# Nanobody substitutions against a ribosome hibernation promoting factor

Target, a ribosome hibernation promoting factor from Planctomycetota (possibly a single domain of it): MQLNMTGRHIDISDAMRDYSQGKVDKLARYYDRITSVDVICEQEASRYRVEMVVRADHKHTFVAHVDASEFYEAVDLLVDKMGRQLTDHKDKVRNRKHSKTGLRMPEAE

Starting nanobody (VHH): EVQLVESGGGVVQPGGSLRLSCVASRIISSLGDMAWYRQTPGNQRDWLATIFDNGKTFYADSVKGRFTVSRDNAKNTVYLQMNSLRPEDTALYYCRDSDRGYWGQGTLVTVSS

In silico complex, binder last:
């Protein structure tokens, strides 16, 4: 899966890229129509603000961001947040195909 | 439903070692990416280490060189070897199945002289 990483006032190390790539590749488990992922990282003092933008088929875009004390922690939290958004989207698509009114589940899996 | 059970926590002196285990229930056919976290009362959980399903490992700077994560997929078990323990390592230690979002209930590690 294509991952682009941008650092604002911070250098993106090979370890940061490798970790992020490994986690981003797992997003396909939630939704298999993902085309690209962007990760934007800022460091302010001892905190990281990290944003993830997931682009999917039909120009769907999903955005999440977190603040954390370590970059790797931020990536873990981002994948959790993004997984929930992607799962919710997949359920909406599935519900439209199966819906007879009122059969929609609030959470699926 | 999957359950993760940590064990191996206890009381140890500074400079000592402990090995934590995390065993997944028999319902899981295979482990995903697994991680270790720790938490002190009133604080957020801190990420310590991740081991991917392909065996690749990553560590927080605070524990790099002292902690080693490993896995035994045949036993559905992940380990955290903790060496050169310090008082600031005192915490409740959790494992997590990152692919499925499951957490264990934690095992307490206390490092005190």

The site lay mostly on two helical stretches of the target. One carried Asp18, Tyr19, Gly22 and Tyr30 along with the basic Lys23, Lys26 and Arg29. The other, just beyond the loop residue Glu70, carried Tyr72, Leu77 and Arg84 along with the acidic Glu73, Asp76 and Asp80. Numbering is sequential along each chain and follows no antibody scheme.

In the starting nanobody, Asp33, Asp53 and Asp99 formed salt bridges with the basic patch, while Lys56 paired with target Asp18 and Arg96 with target Asp80. The nanobody's Thr50, Phe52 and Phe58 gathered around target Tyr19, and framework Trp47 lay against target Tyr72 and Glu73.

All structures and outcomes here were computed, and none was measured by experiment. Each round was built on and compared with the current lead, initially the starting nanobody.

Round 1. With Lys56Asn/Asp99Trp, the modelled interface deteriorated sharply, and the pair was dropped. Lys56 in CDR2 had formed a salt bridge with target Asp18, and Asp99 in CDR3 with target Lys26 and Arg29. The variant could not be placed reliably. Either lost charge, or the bulk of tryptophan, may have been responsible.

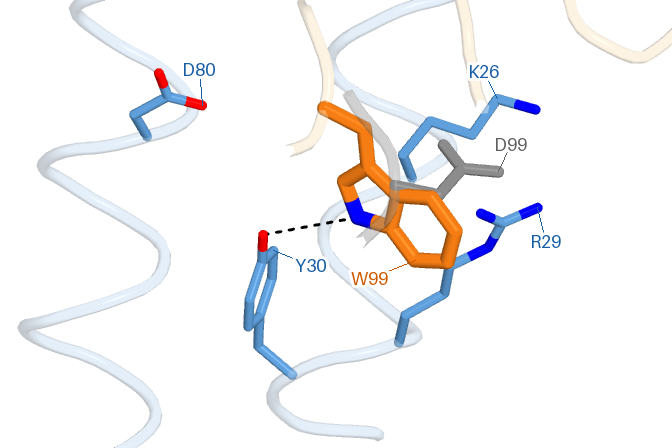
Asp99Trp is shown near target Lys26, Arg29, Tyr30 and Asp80, with the old side chain gray, the new one orange and target residues blue. Only one of the repeated predictions is pictured each time, with dashes for its possible hydrogen bonds; the description keeps to bonds found in a majority of the models.

Round 2. Ser30Arg left the modelled interface essentially unchanged and was not kept. Neither side chain at this CDR1 position made a lasting contact with the target, so the added charge apparently found no partner.

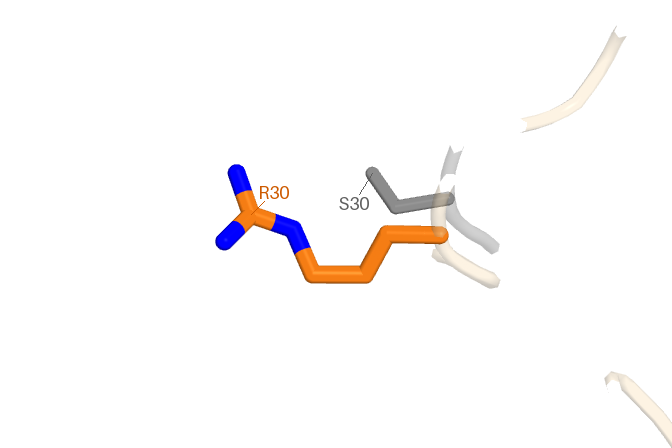
Ser30Arg is shown with no target residue near enough to draw.

Round 3. Asp53Glu/Phe58Ala improved the modelled interface and became the current lead. In CDR2, the longer Glu53 kept the salt bridge to target Lys26 and also reached target Arg29, while Ala58 only grazed target Tyr19, where the phenyl ring had packed. The nanobody shifted: framework Tyr37 gained a hydrogen bond to target Glu70, and Arg96 switched from target Asp80 to Asp76. Thr50 lost its hydrogen bond to target Tyr19, and Trp47 left target Glu73. Longer reach and reduced bulk may both have helped, but this round did not separate them.

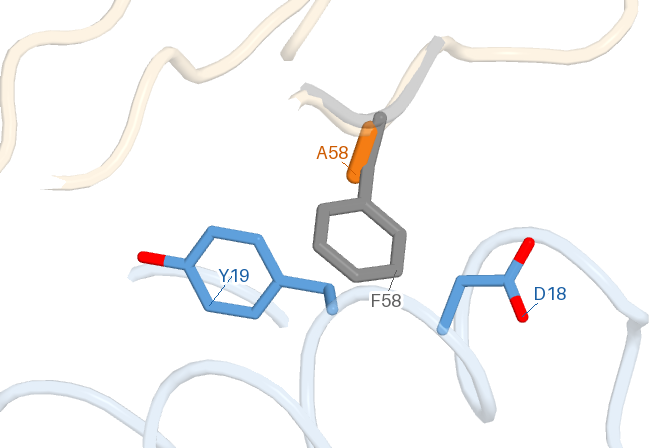
Phe58Ala is shown beside target Asp18 and Tyr19, with the old binder laid onto the new pose.

Round 4. Phe52Gln brought a large improvement in the modelled interface and was carried forward. Glutamine preserved this CDR2 position's packing against target Tyr19, Gly22 and Lys23, and added a hydrogen bond to the backbone of that tyrosine, which a phenyl ring cannot supply. The pose moved again. Thr50 gained a hydrogen bond to target Asp76, Trp47 traded target Tyr19 for Glu70 and Glu73, and Tyr37 let go of target Glu70. The new polar contacts probably contributed to the gain.

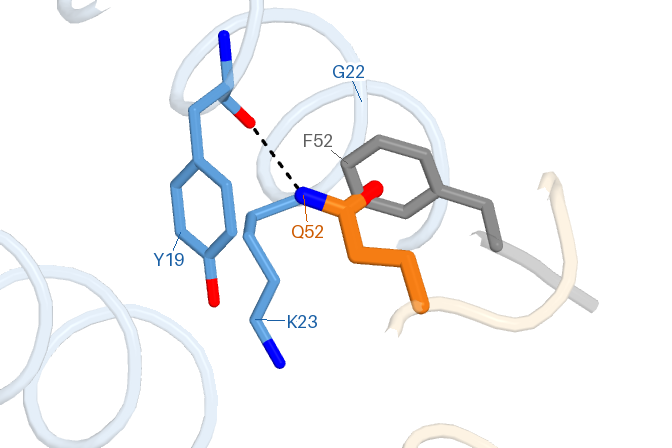
Phe52Gln is shown with target Tyr19, Gly22 and Lys23.

Round 5. After Thr57Ser, the modelled interface held steady, and the current lead stayed. Both residues merely brushed target Tyr19 from CDR2, suggesting that threonine's methyl group did little there.

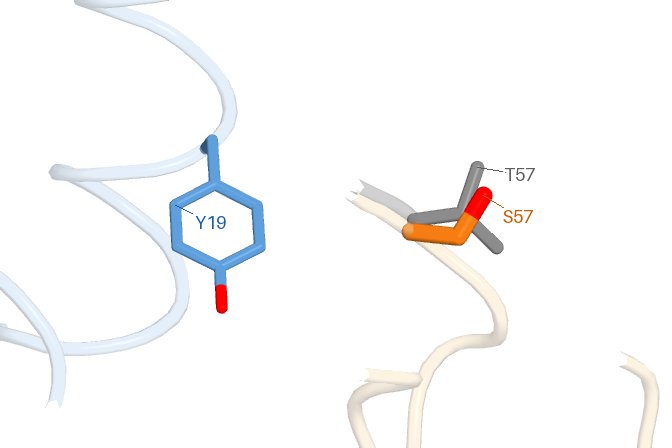
Thr57Ser is shown beside target Tyr19.

Round 6. Asp33Leu caused a severe deterioration of the modelled interface and was discarded. Asp33 in CDR1 had formed salt bridges with target Lys23 and Lys26, also packing against the latter. Leucine is of broadly similar shape but cannot balance those charges, which may explain why no dependable pose emerged.

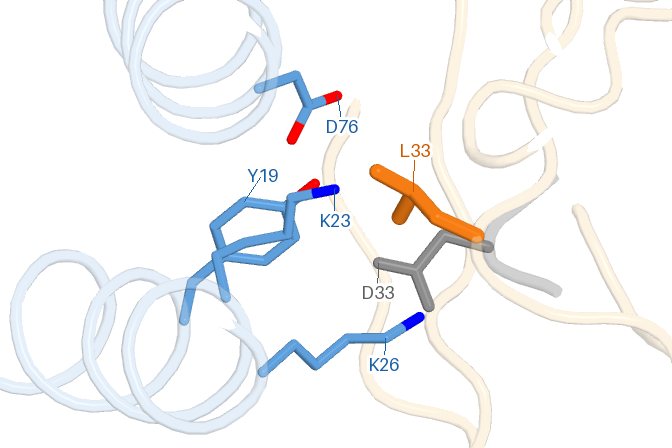
Asp33Leu is overlaid on the earlier design's pose, near target Tyr19, Lys23, Lys26 and Asp76.

Round 7. Under Gln52Met, the modelled interface deteriorated greatly, so glutamine was retained. Methionine still lay against target Tyr19, Gly22 and Lys23, but the backbone hydrogen bond was gone. Lys56 also lost its bond to the backbone of target Asp18, although Asp99 gained a salt bridge to target Arg29. Phenylalanine and methionine both packed here and both fared far worse, pointing to the amide as the useful feature.

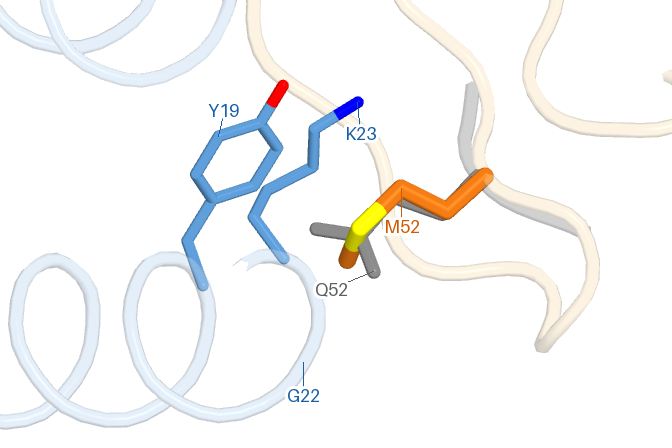
Gln52Met is shown with target Tyr19, Gly22 and Lys23.

Round 8. Asp99Pro improved the modelled interface and joined the current lead. This CDR3 position exchanged a salt bridge with target Lys26 for packing against target Tyr30. Nearby, Arg96 regained its salt bridge to target Asp80, and Ser98 formed a hydrogen bond to the same residue. Glu53 went from pairing with target Lys26 to packing against it. Proline's ring suits an aromatic neighbour, and its rigidity may have steadied the loop.

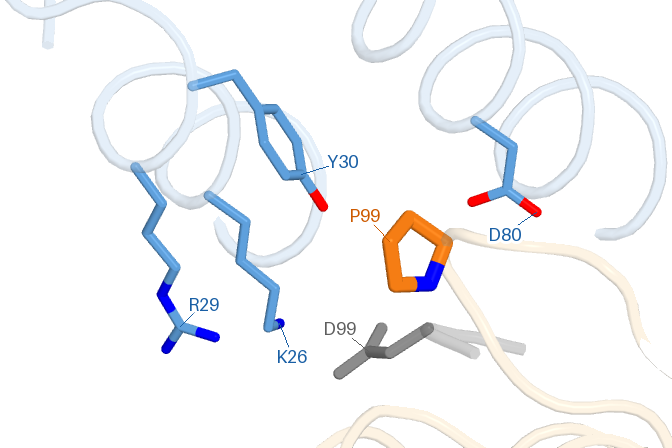
Asp99Pro is shown near target Lys26, Arg29, Tyr30 and Asp80.

Round 9. Arg96Phe made the modelled interface deteriorate steeply and was not adopted. An uncharged ring replaced the CDR3 salt bridge to target Asp80, and the prediction settled on no clear pose. This acidic surface probably needed a positive partner.

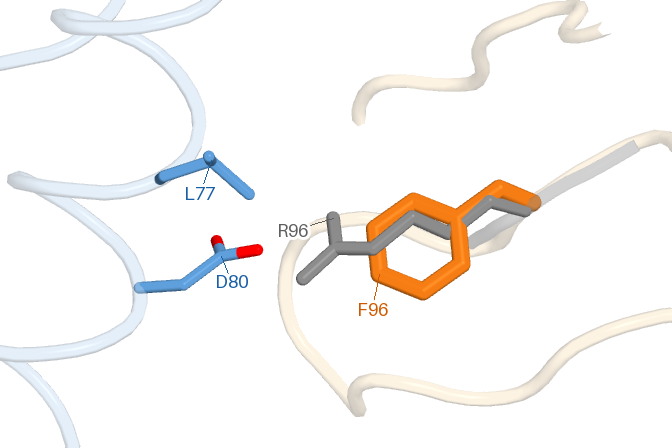
Arg96Phe is overlaid on the earlier design's pose, beside target Leu77 and Asp80.

Round 10. With Ser98Tyr, the modelled interface deteriorated heavily, and serine stayed. Its small hydroxyl side chain had hydrogen-bonded to target Asp80. Tyrosine holds its hydroxyl much farther out and may not have fitted, though the variant's placement was too uncertain to show this.

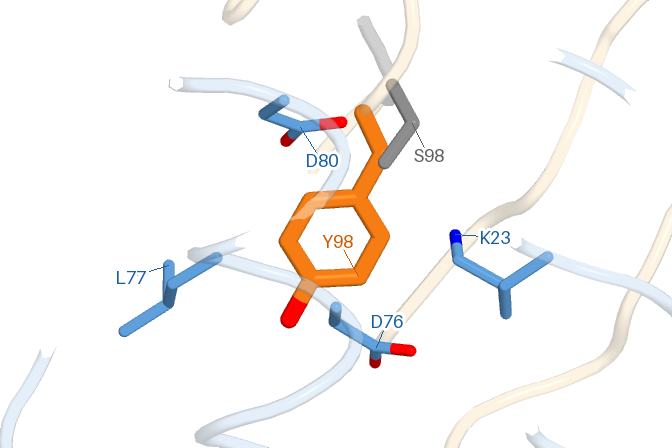
Ser98Tyr is overlaid on the earlier design's pose, near target Lys23, Asp76, Leu77 and Asp80.

Round 11. Asp33Gln/Ser98Thr produced a large deterioration in the modelled interface, and neither was kept. Glutamine removed the charge facing target Lys23 and Lys26, while threonine added a methyl beside the hydroxyl that had bonded to target Asp80. No trustworthy pose resulted. Charge loss would agree with round 6, but threonine was not tested alone.

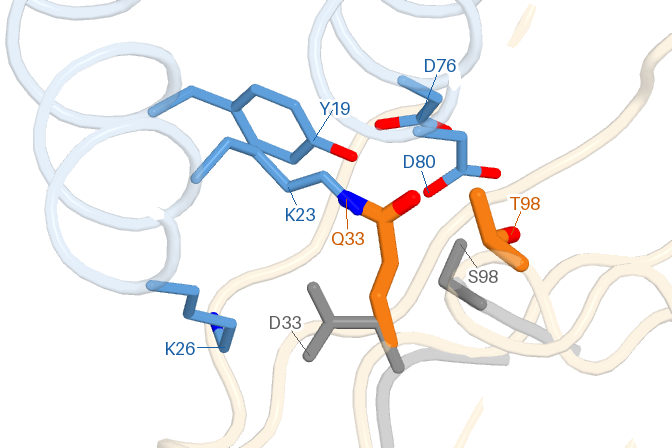
Asp33Gln/Ser98Thr is overlaid on the earlier design's pose, near target Tyr19, Lys23, Lys26, Asp76 and Asp80.

Round 12. After Pro99Thr, the modelled interface deteriorated, and the current lead stood. Threonine gave up the packing against target Tyr30 and only skimmed target Asp80, to which Ser98 no longer bonded. A looser CDR3 could account for both losses.

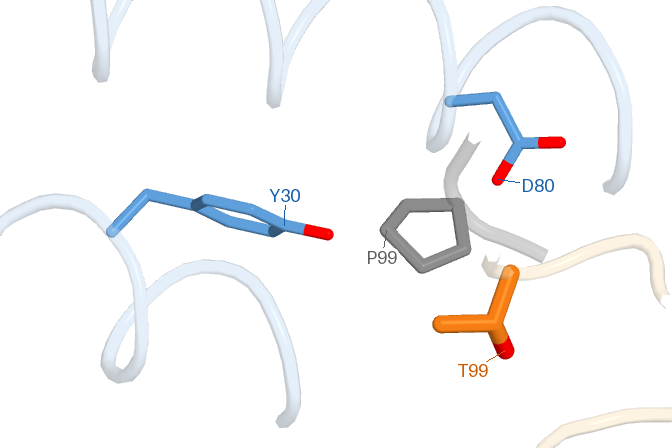
Pro99Thr is shown with target Tyr30 and Asp80.

Round 13. Glu53Tyr led to a sharp deterioration of the modelled interface and was set aside. Glutamate had rested against target Lys26 and formed a salt bridge with target Arg29. The tyrosine variant had no well-defined pose, suggesting that a bulky neutral ring could not stand in for the acid.

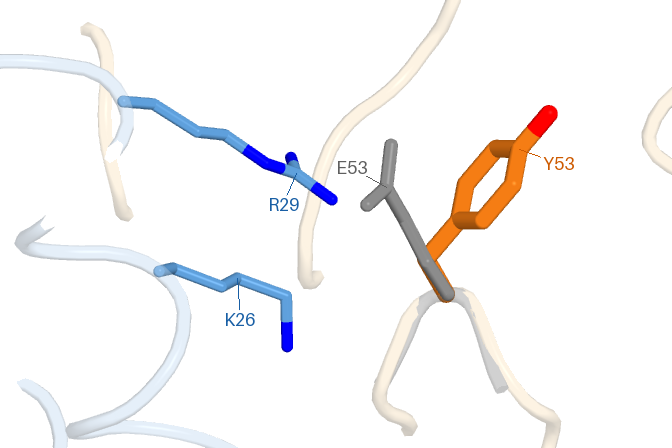
Glu53Tyr is overlaid on the earlier design's pose, beside target Lys26 and Arg29.

Round 14. With Asp33Tyr/Thr57Val, the modelled interface deteriorated severely, and both were dropped. Tyr33 packed against target Lys23 but formed neither of aspartate's salt bridges, and Val57 lost the faint contact with target Tyr19. Gln52 lost its backbone hydrogen bond and its packing on target Gly22, and Lys56 stopped packing on target Asp18, though Glu53 paired with target Lys26 again. Losing Asp33 was the likelier cause, but a contribution from valine could not be excluded.

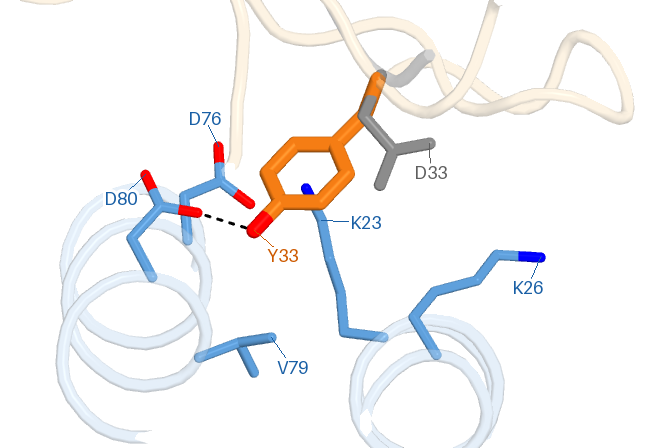
Asp33Tyr is shown near target Lys23, Lys26, Asp76, Val79 and Asp80.

Round 15. Asp97Tyr made no appreciable difference to the modelled interface and was not carried forward. This CDR3 aspartate had scarcely reached target Asp80, and tyrosine found no consistent contact. Glu53 stopped packing against target Lys26, apparently at little cost.

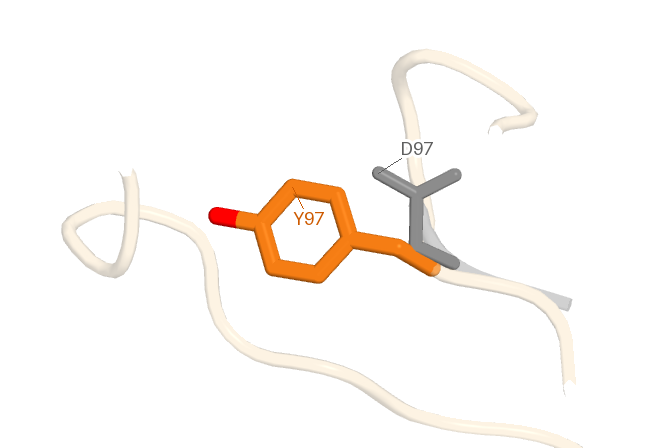
Asp97Tyr is shown with no target residue close enough to include.

Round 16. Pro99Val caused the modelled interface to deteriorate, so proline remained. Valine made only marginal contact with target Tyr30 and Asp80. Ser98 lost its hydrogen bond to the latter, and Glu53 its packing on target Lys26. Together with round 12, this suggested that proline's shape mattered more than hydrophobicity alone.

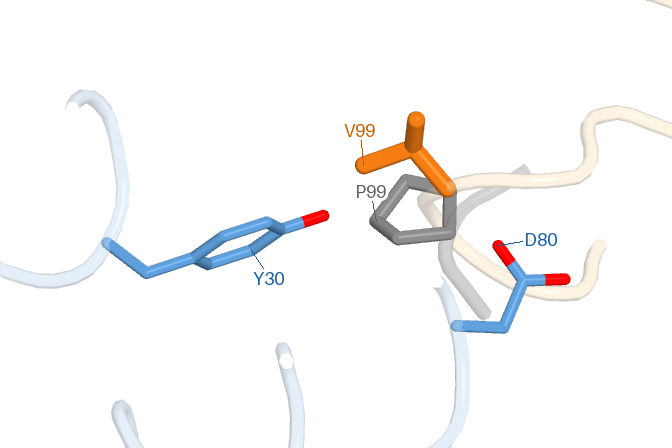
Pro99Val is shown with target Tyr30 and Asp80.

Round 17. On the reversion Ala58Phe, the modelled interface deteriorated greatly, and alanine was kept. By then alanine sat against target Tyr19 and Tyr72, whereas phenylalanine lay against target Ala15, Asp18 and Tyr19. Thr50 moved its hydrogen bond from target Asp76 to Tyr19, Tyr37 gained one to target Asp76, and Gln52 lost its backbone bond. The small side chain seemed to leave room for the rest of CDR2 to settle.

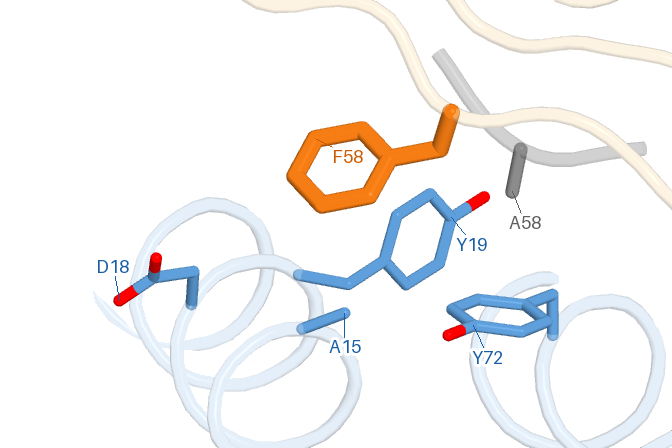
Ala58Phe is shown with target Ala15, Asp18, Tyr19 and Tyr72.

The best design was the lead from round 8, carrying Phe52Gln/Asp53Glu/Phe58Ala/Asp99Pro. Its modelled interface was greatly improved over the start and was predicted with confidence.

Final nanobody: EVQLVESGGGVVQPGGSLRLSCVASRIISSLGDMAWYRQTPGNQRDWLATIQENGKTAYADSVKGRFTVSRDNAKNTVYLQMNSLRPEDTALYYCRDSPRGYWGQGTLVTVSS

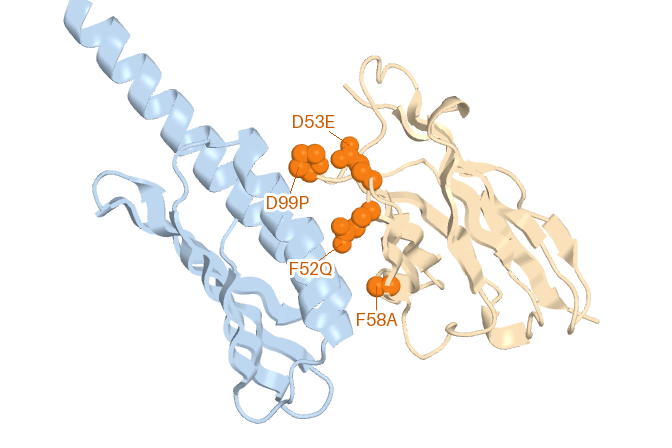
The whole final complex is shown with the target pale blue, the binder pale orange and the side chains that differ from the start as orange spheres.

Against this target, the predictions favored a binder that matched both charged patches. On the basic side, that meant acids: Asp33 facing target Lys23 and Lys26, and Glu53 reaching target Arg29. On the acidic side, it meant the positive Arg96 and the small hydroxyl of Ser98 facing target Asp80, with the rigid Pro99 alongside them against target Tyr30. Around target Tyr19, they favored an amide at binder position 52, able both to pack and to bond to the backbone, and a small residue at 58. The binder's Tyr37, Trp47, Thr50, Lys56 and Ala60 supplied further contacts, though none was tested alone.

The substitutions tried singly at binder positions 30, 57 and 97 made little difference. The predictions argued against neutral replacements at 33, 53 or 96, nonpolar side chains at 52, aromatic bulk at 58 or 98, and giving up the proline at 99.